# Tuning a nanobody against a sigma 54 modulation protein

The target is a sigma 54 modulation protein / S30EA ribosomal protein from Actinomycetes, or possibly one domain of it. The site spans strands bearing both hydrophobic and charged side chains, along with neighboring loops and helices.

Target sequence: MSEPQDARTGILDEVLHLSGGFSEADRPWVREALSGLVPHLSRWDPESMLLDVSVKHRDGKEQQVTLRAELPGYPPLVAKATERNLERAMAEAKRQLIQQIEDEKKKREPKSNRLLRKKMT

Starting nanobody (VHH): EVQLVESGGGLVQPGGSLTLSCAASGFAVSEYAMAWYRQAPGKKRELVAAIFTDGYTIYMDSVKGRFTISRDNAKNSVYLQMNSLRAEDTAVYYCARYGHRGHPKASWGQGTLVTVSS

Computed backbone of the complex, before any changes:
């Protein structure tokens, strides 16, 4: 049965490339596992982004997931996580990538907004 | 003005090779992610290969090992070396520059036709 389409999973169908260690058979669960990225990508056009996910040492003791993102105006972002459990490695790599995206967004805020936030905190 | 001009398409026999070129102007190819897409009649446009700004490359599964994307910063050009061509590689091939802040949409060339036929 096909998965329901929504905005969170639809954009990943357009921008997410599976490479080393993953195959298209993995796509449904990988898309679901990475669905939390979608809110952090919503300001960009899908045709302007590339995401890549790969894994080394799959099914071993130290499964290493790497997420790579090219986002408009940002340097290349790379997040790596190593865990025994693949789903945990995926979740941790996702969390790291989200943090990098949000850190880059903060660097690009108007200076007045940054100064105001500093004074209030 | 951003321009992308593809060339190198043509008619080739199965098993043959072609090199596609994309000459860019209005920007430096080293500063953006670049890609080749293709579209066969009646099919969706699909990513064939991309090269990230740091040089990392990705390929669709069906072309991996046969196609190579590269970039030459001195010539401000991107290439797609296509080897072991198959009939299913027949398509119009497009060079693309990914968007950036302020200009979120990708920029596309006009395409170059590759036909693989006996």

All structures and effects described here come from computation rather than experiment. Residues are numbered sequentially along each chain, not by an antibody scheme. Each variant is built on and compared with the parent, the best design so far.

## The CDR2 face and the CDR3 loop

What happens when F52W enlarges an aromatic side chain in CDR2?

Prediction: The variant ranks worse and is set aside. The binder's Phe52 lies against the target's Leu50, Arg68 and Glu70, whereas the tryptophan variant cannot be placed reliably. The larger ring may not fit among them.

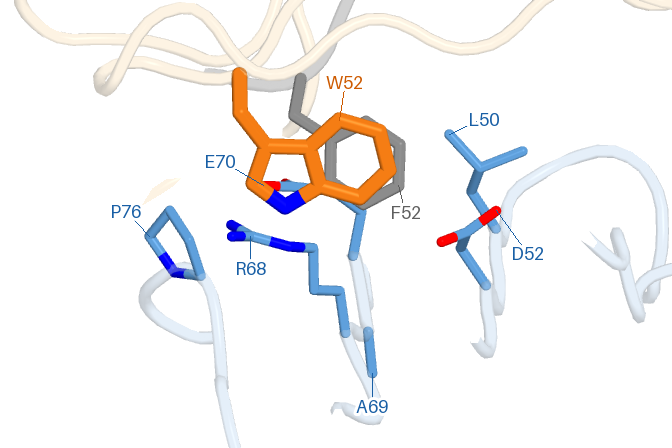
F52W near target Leu50, Arg68 and Glu70, with the old side chain gray, the new one orange and target residues blue. In every panel, a dashed line is a polar contact in that particular model; the text follows the consensus of the predictions, so the two can differ.

How does H100S, in CDR3, fare?

Prediction: Computed affinity rises, and this variant becomes the parent. Histidine and serine both merely graze the target's Pro72 and Gly73, so the contacts do not explain the gain.

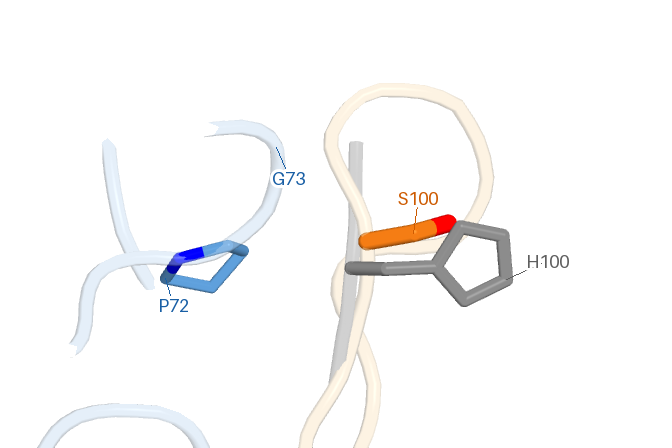
H100S beside target Pro72 and Gly73.

What comes of F52Y+A106N, which adds polar groups to CDR2 and CDR3?

Prediction: The pair is computed to be strongly unfavorable, and the parent stays. In the parent, Phe52 covers target Leu50, and the Ala106 backbone hydrogen-bonds to target Ser48. The variant has no dependable pose. Burying a new hydroxyl could be costly, but either edit may be responsible.

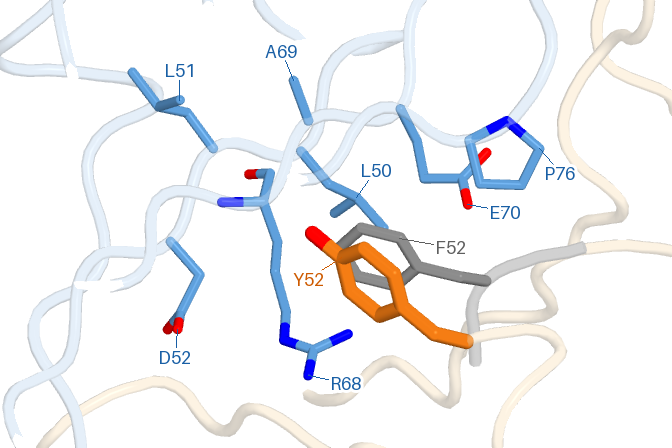
F52Y among target Leu50, Arg68 and Glu70.

What if Y98F+G99S removes one hydroxyl from CDR3 and adds another next door?

Prediction: The variant ranks far worse and is dropped. The binder's Tyr98 rests on target Ser48, Met49 and Leu50, with Gly99 skimming target Ser48, Pro72 and Gly73. After the edits the complex is uncertain, and their effects cannot be separated.

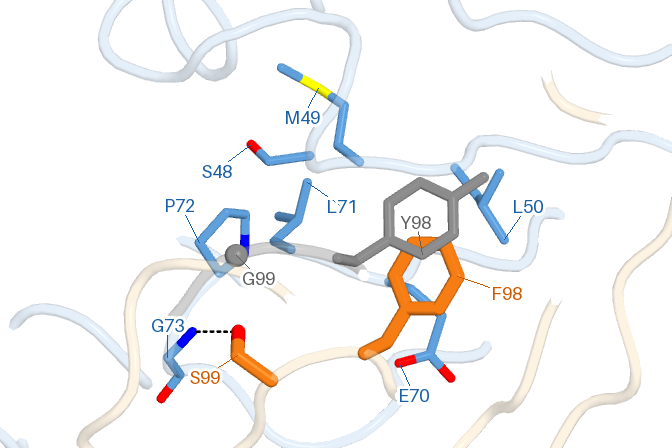
Y98F+G99S near target Ser48, Met49, Leu50 and Pro72.

How does T53P+S100H, a CDR2 proline with the original CDR3 histidine, compare?

Prediction: Modelled affinity falls sharply, so neither edit is kept. The binder's Thr53 hydrogen-bonds to target Glu70 through both backbone and side chain, and the variant finds no convincing placement. Proline has neither an amide hydrogen nor a hydroxyl, which probably adds to the cost of restoring histidine.

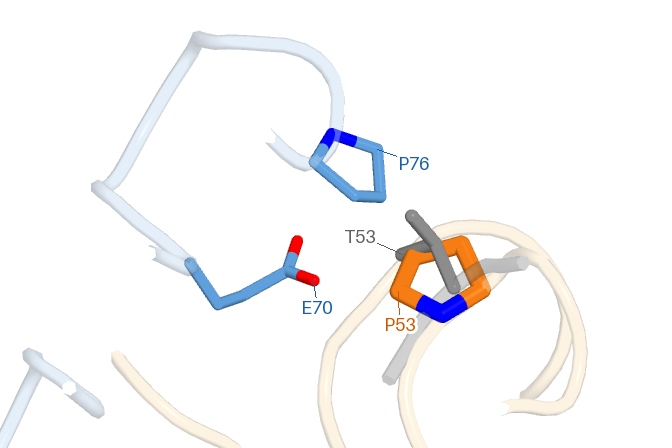
T53P by target Glu70 and Pro76, with the variant laid onto the parent's pose.

## The end of CDR2 and the start of CDR3

What does I58Q+Y98I do, making CDR2 more polar and removing a CDR3 ring?

Prediction: It is predicted to be highly deleterious, and the parent stands. The binder's Ile58 touches target His17, Leu50 and Asp52; glutamine keeps His17 and hydrogen-bonds to Asp52 but leaves Leu50. The binder's Ile98 loses target Met49, although framework Trp108 gains target Glu47. Thinner hydrophobic packing at either edited position may be the cause.

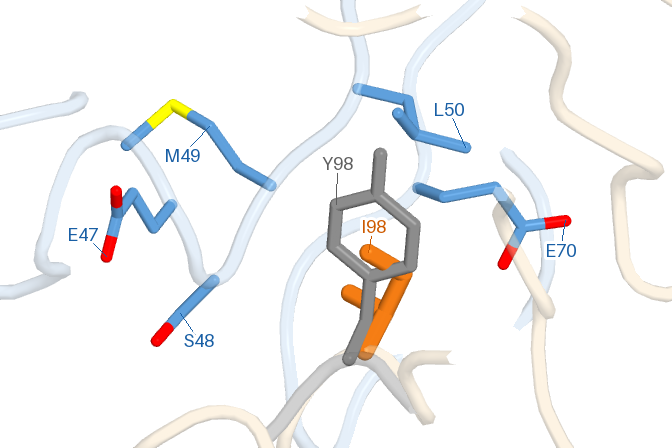
Y98I against target Glu47, Ser48, Met49 and Leu50.

Where does Y59F+S100W, spanning CDR2 and CDR3, rank?

Prediction: It ranks worse and is not carried forward. Binder position 59 bonds to target His17 through its backbone, which phenylalanine preserves. Trp100, like serine, only brushes target Pro72 and Gly73, and the binder's Tyr56 even gains a hydrogen bond to target Ser19. These contacts leave the loss unexplained.

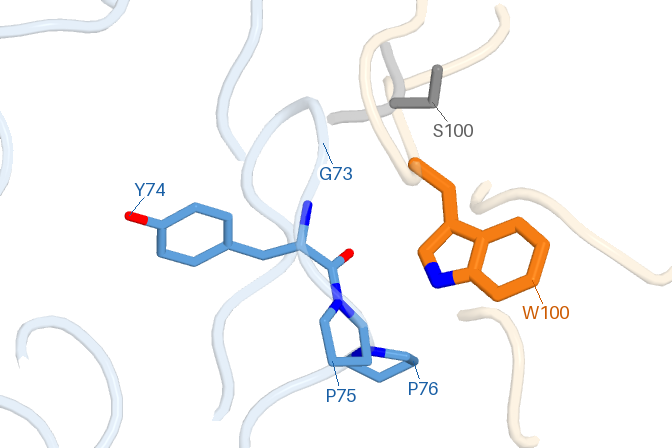
S100W near target Gly73, Tyr74 and Pro75, with the parent laid onto the variant's pose.

What is the effect of G99A, one added methyl group in CDR3?

Prediction: Expected affinity drops steeply, and glycine stays. The binder's Gly99 makes only glancing contact with target Ser48, Pro72 and Gly73, yet alanine leaves no trustworthy model of the complex. The loop may need glycine's small size or its unusual backbone angles.

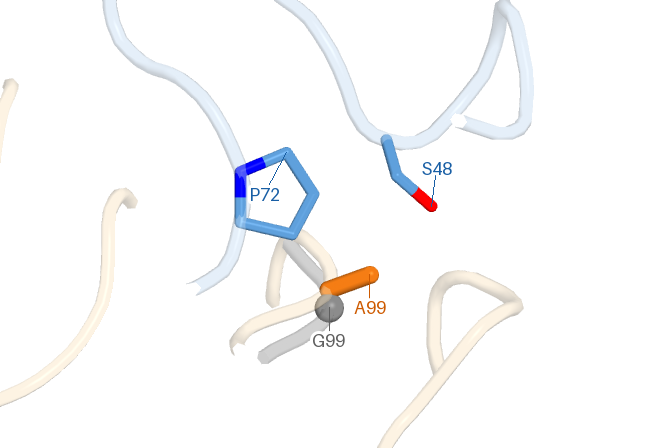
G99A near target Ser48 and Pro72, with the variant laid onto the parent's pose.

What follows when Y98K trades a CDR3 ring for a flexible, charged chain?

Prediction: The edit is computed to be favorable and joins the parent. Lysine keeps tyrosine's contacts with target Ser48, Met49 and Leu50 and adds a hydrogen bond to the target's Glu47 backbone. The binder's Gly99 now bonds backbone to backbone with target Ser48, and its Trp108 meets target Glu47. Lysine's hydrocarbon stem apparently supplies packing while its amine reaches a polar partner.

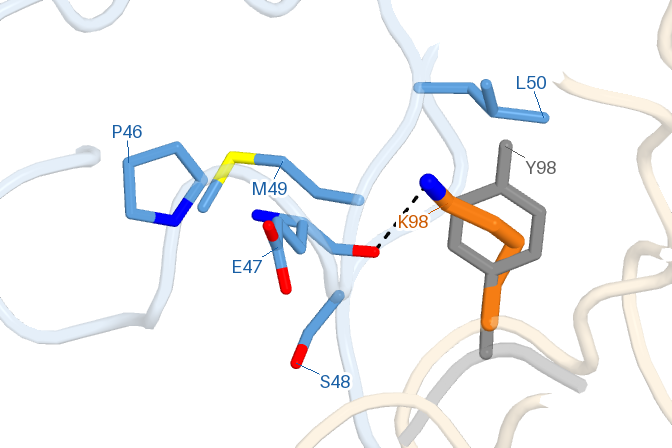
Y98K alongside target Glu47, Ser48, Met49 and Leu50.

How does CDR3 respond to the two hydrophobic side chains of K98L+G99V?

Prediction: The variant ranks far below the parent and is discarded. Leu98 retains only target Leu50, and the binder's backbone bonds from positions 99 and 104 to target Ser48 disappear. A new salt bridge from binder Arg101 to target Asp45 apparently cannot compensate. Either edit could have shifted the loop.

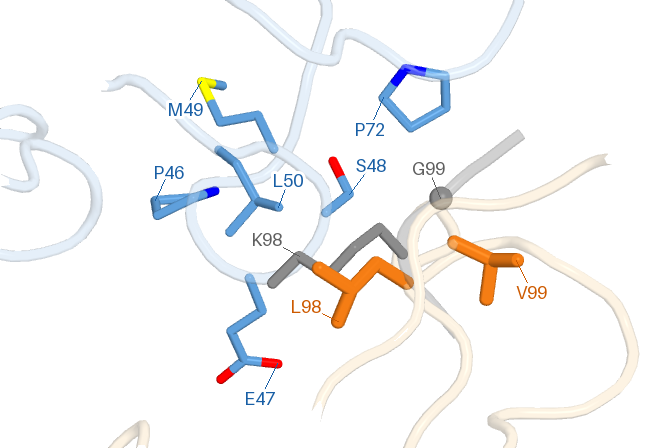
K98L+G99V near target Glu47, Ser48, Leu50 and Pro72.

## Facing the target's strands

What if F52Q puts a polar amide in CDR2?

Prediction: Computed affinity falls a long way, and the parent is unchanged. The binder's Phe52 now spans target Leu50, Arg68, Ala69 and Glu70, while glutamine yields no reliable pose. A flat, nonpolar ring probably suits the leucine and the hydrocarbon stems of the charged residues.

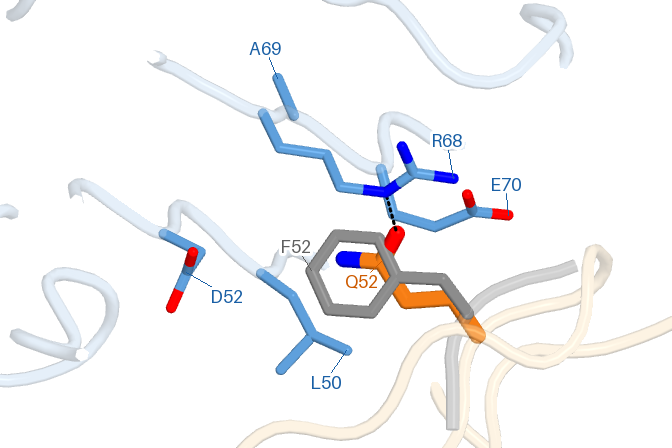
F52Q amid target Leu50, Arg68, Ala69 and Glu70.

And how does F52K, a positive charge at the same position, do?

Prediction: It ranks far worse, so phenylalanine remains. Lysine could in principle pair with target Glu70, but no credible complex emerges. Loss of the ring's packing is a likely reason, perhaps compounded by repulsion from target Arg68.

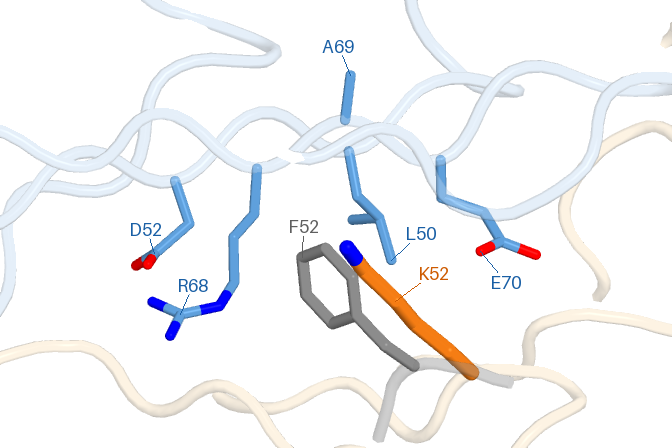
F52K near target Leu50, Asp52, Arg68 and Glu70.

What does A33Y, a large ring in CDR1, bring?

Prediction: The edit is predicted to be severely deleterious and is left behind. The binder's Ala33 sits against target Glu70, and with tyrosine the binder's placement becomes uncertain. Where a methyl group already reaches the target, a ring may have no room.

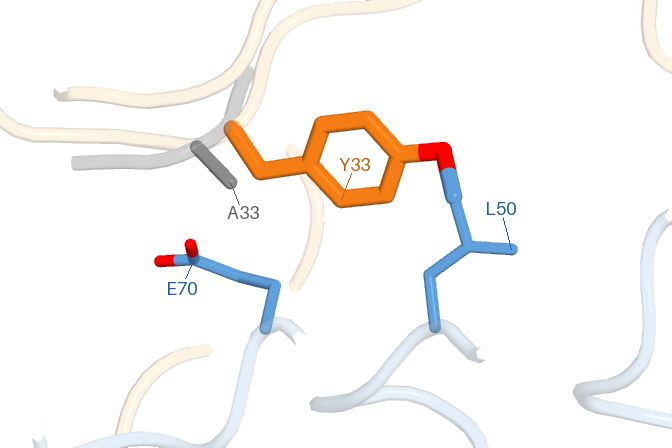
A33Y beside target Leu50 and Glu70.

What about A33I, a branched aliphatic side chain instead?

Prediction: This ranks far worse, and alanine is retained. Isoleucine reaches target Met49 and Leu50 as well as Glu70, and CDR3 gains contacts with target Asp45 and Glu47. However, the binder's Ala50, Phe52 and Lys98 lose target Leu50, Ala69 and Met49, respectively. The extra bulk seems to unseat its neighbors.

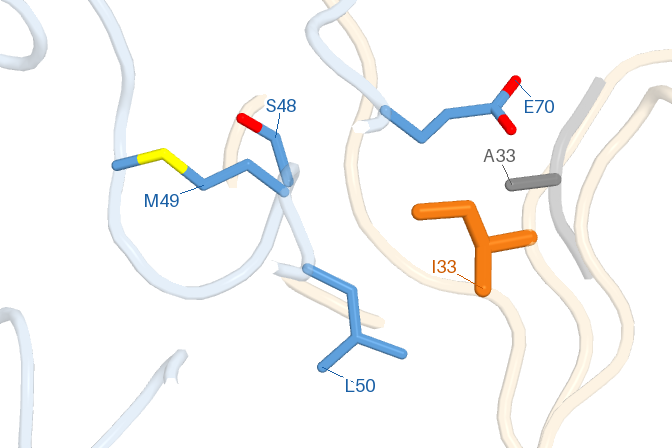
A33I against target Met49, Leu50 and Glu70.

## Across the three CDRs

How does A28T, earlier in CDR1, affect the design?

Prediction: Modelled affinity rises, making this the new parent. Neither alanine nor threonine holds a lasting contact with the target, so the effect may be indirect, perhaps through the loop's shape.

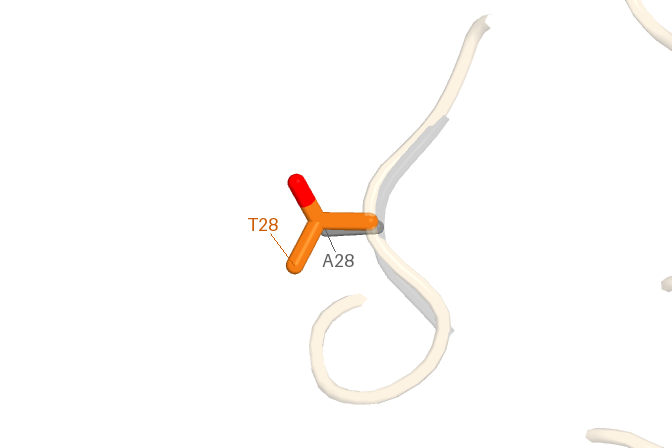
A28T, with no target residue close enough to be drawn.

What results from G99M, a long, flexible side chain in CDR3?

Prediction: It is computed to be very unfavorable and is not adopted. The backbone hydrogen bond from binder Gly99 to target Ser48 is lost, and methionine only skims Ser48 and Pro72. The salt bridge from framework Arg45 to target Glu47 also goes. As with alanine, a side chain here appears to disturb the loop's fit.

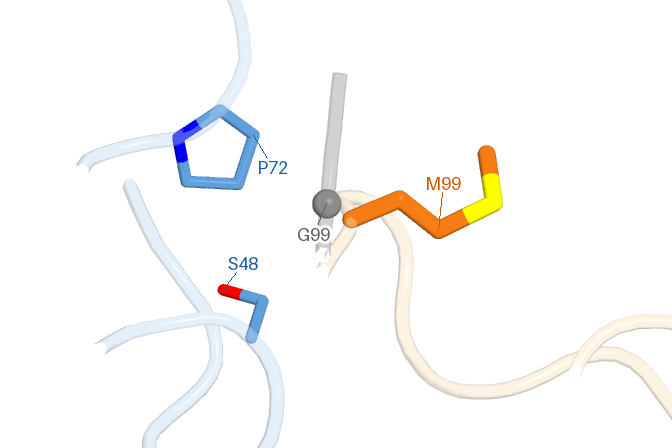
G99M near target Ser48 and Pro72.

What happens when D54W+K98T removes a charge from both CDR2 and CDR3?

Prediction: The variant ranks better, and both edits are kept. The binder's Asp54 forms a salt bridge with target Arg68, whereas tryptophan lies across Arg68, Pro76 and Val78. Thr98 holds target Ser48 and Met49 but gives up Leu50 and the bond to Glu47, while the binder's Ala33 and Tyr37 gain contacts with those two residues. Broader nonpolar packing may outweigh the lost polar bonds, though neither edit is tested alone.

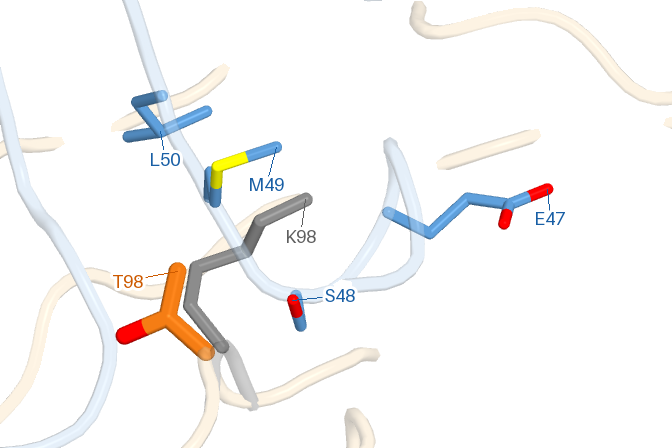
K98T beside target Glu47, Ser48, Met49 and Leu50.

## The whole interface

The best design carries A28T+D54W+Y98T+H100S. It ranks far better than the start, and its interface is predicted with confidence.

Final sequence: EVQLVESGGGLVQPGGSLTLSCAASGFTVSEYAMAWYRQAPGKKRELVAAIFTWGYTIYMDSVKGRFTISRDNAKNSVYLQMNSLRAEDTAVYYCARTGSRGHPKASWGQGTLVTVSS

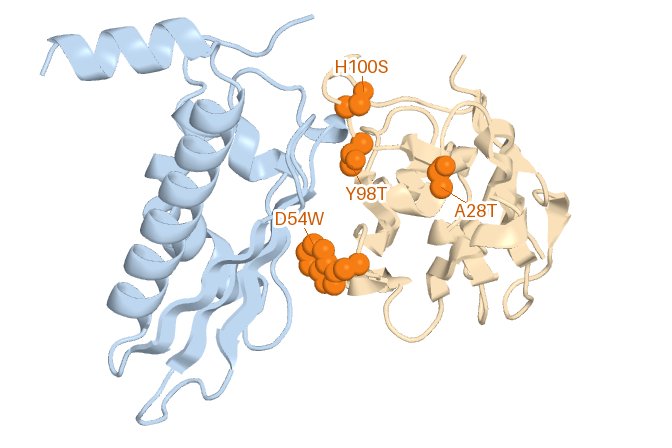
The final complex, with the target pale blue, the binder pale orange and side chains that differ from the start as orange spheres.

On the target's strands, the predictions favor a closely fitted, largely aromatic surface. Binder Phe52, over target Leu50, Arg68 and Glu70, is preferred to tryptophan, glutamine or lysine, and binder position 33 does best as a small alanine. Binder Thr53 supplies hydrogen bonds to target Glu70, Tyr56 to target Ser19, Asp52 and Arg68, and Ile58 covers target His17 and Asp52. Binder Trp54 extends the packing to target Pro76 and Val78 and is favored at least together with Thr98.

Along the target's Glu47 to Met49, the predictions favor backbone hydrogen bonds from binder Gly99 and Pro104 to target Ser48, with framework Tyr37, Arg45 and Trp108 around target Glu47. Binder position 98 accepts lysine, or threonine alongside Trp54, while Ser100 and Thr28 help for reasons the contacts do not reveal. The changes to avoid in the binder are bulk at position 33, replacement of Phe52, a side chain at position 99 and, probably, proline at position 53.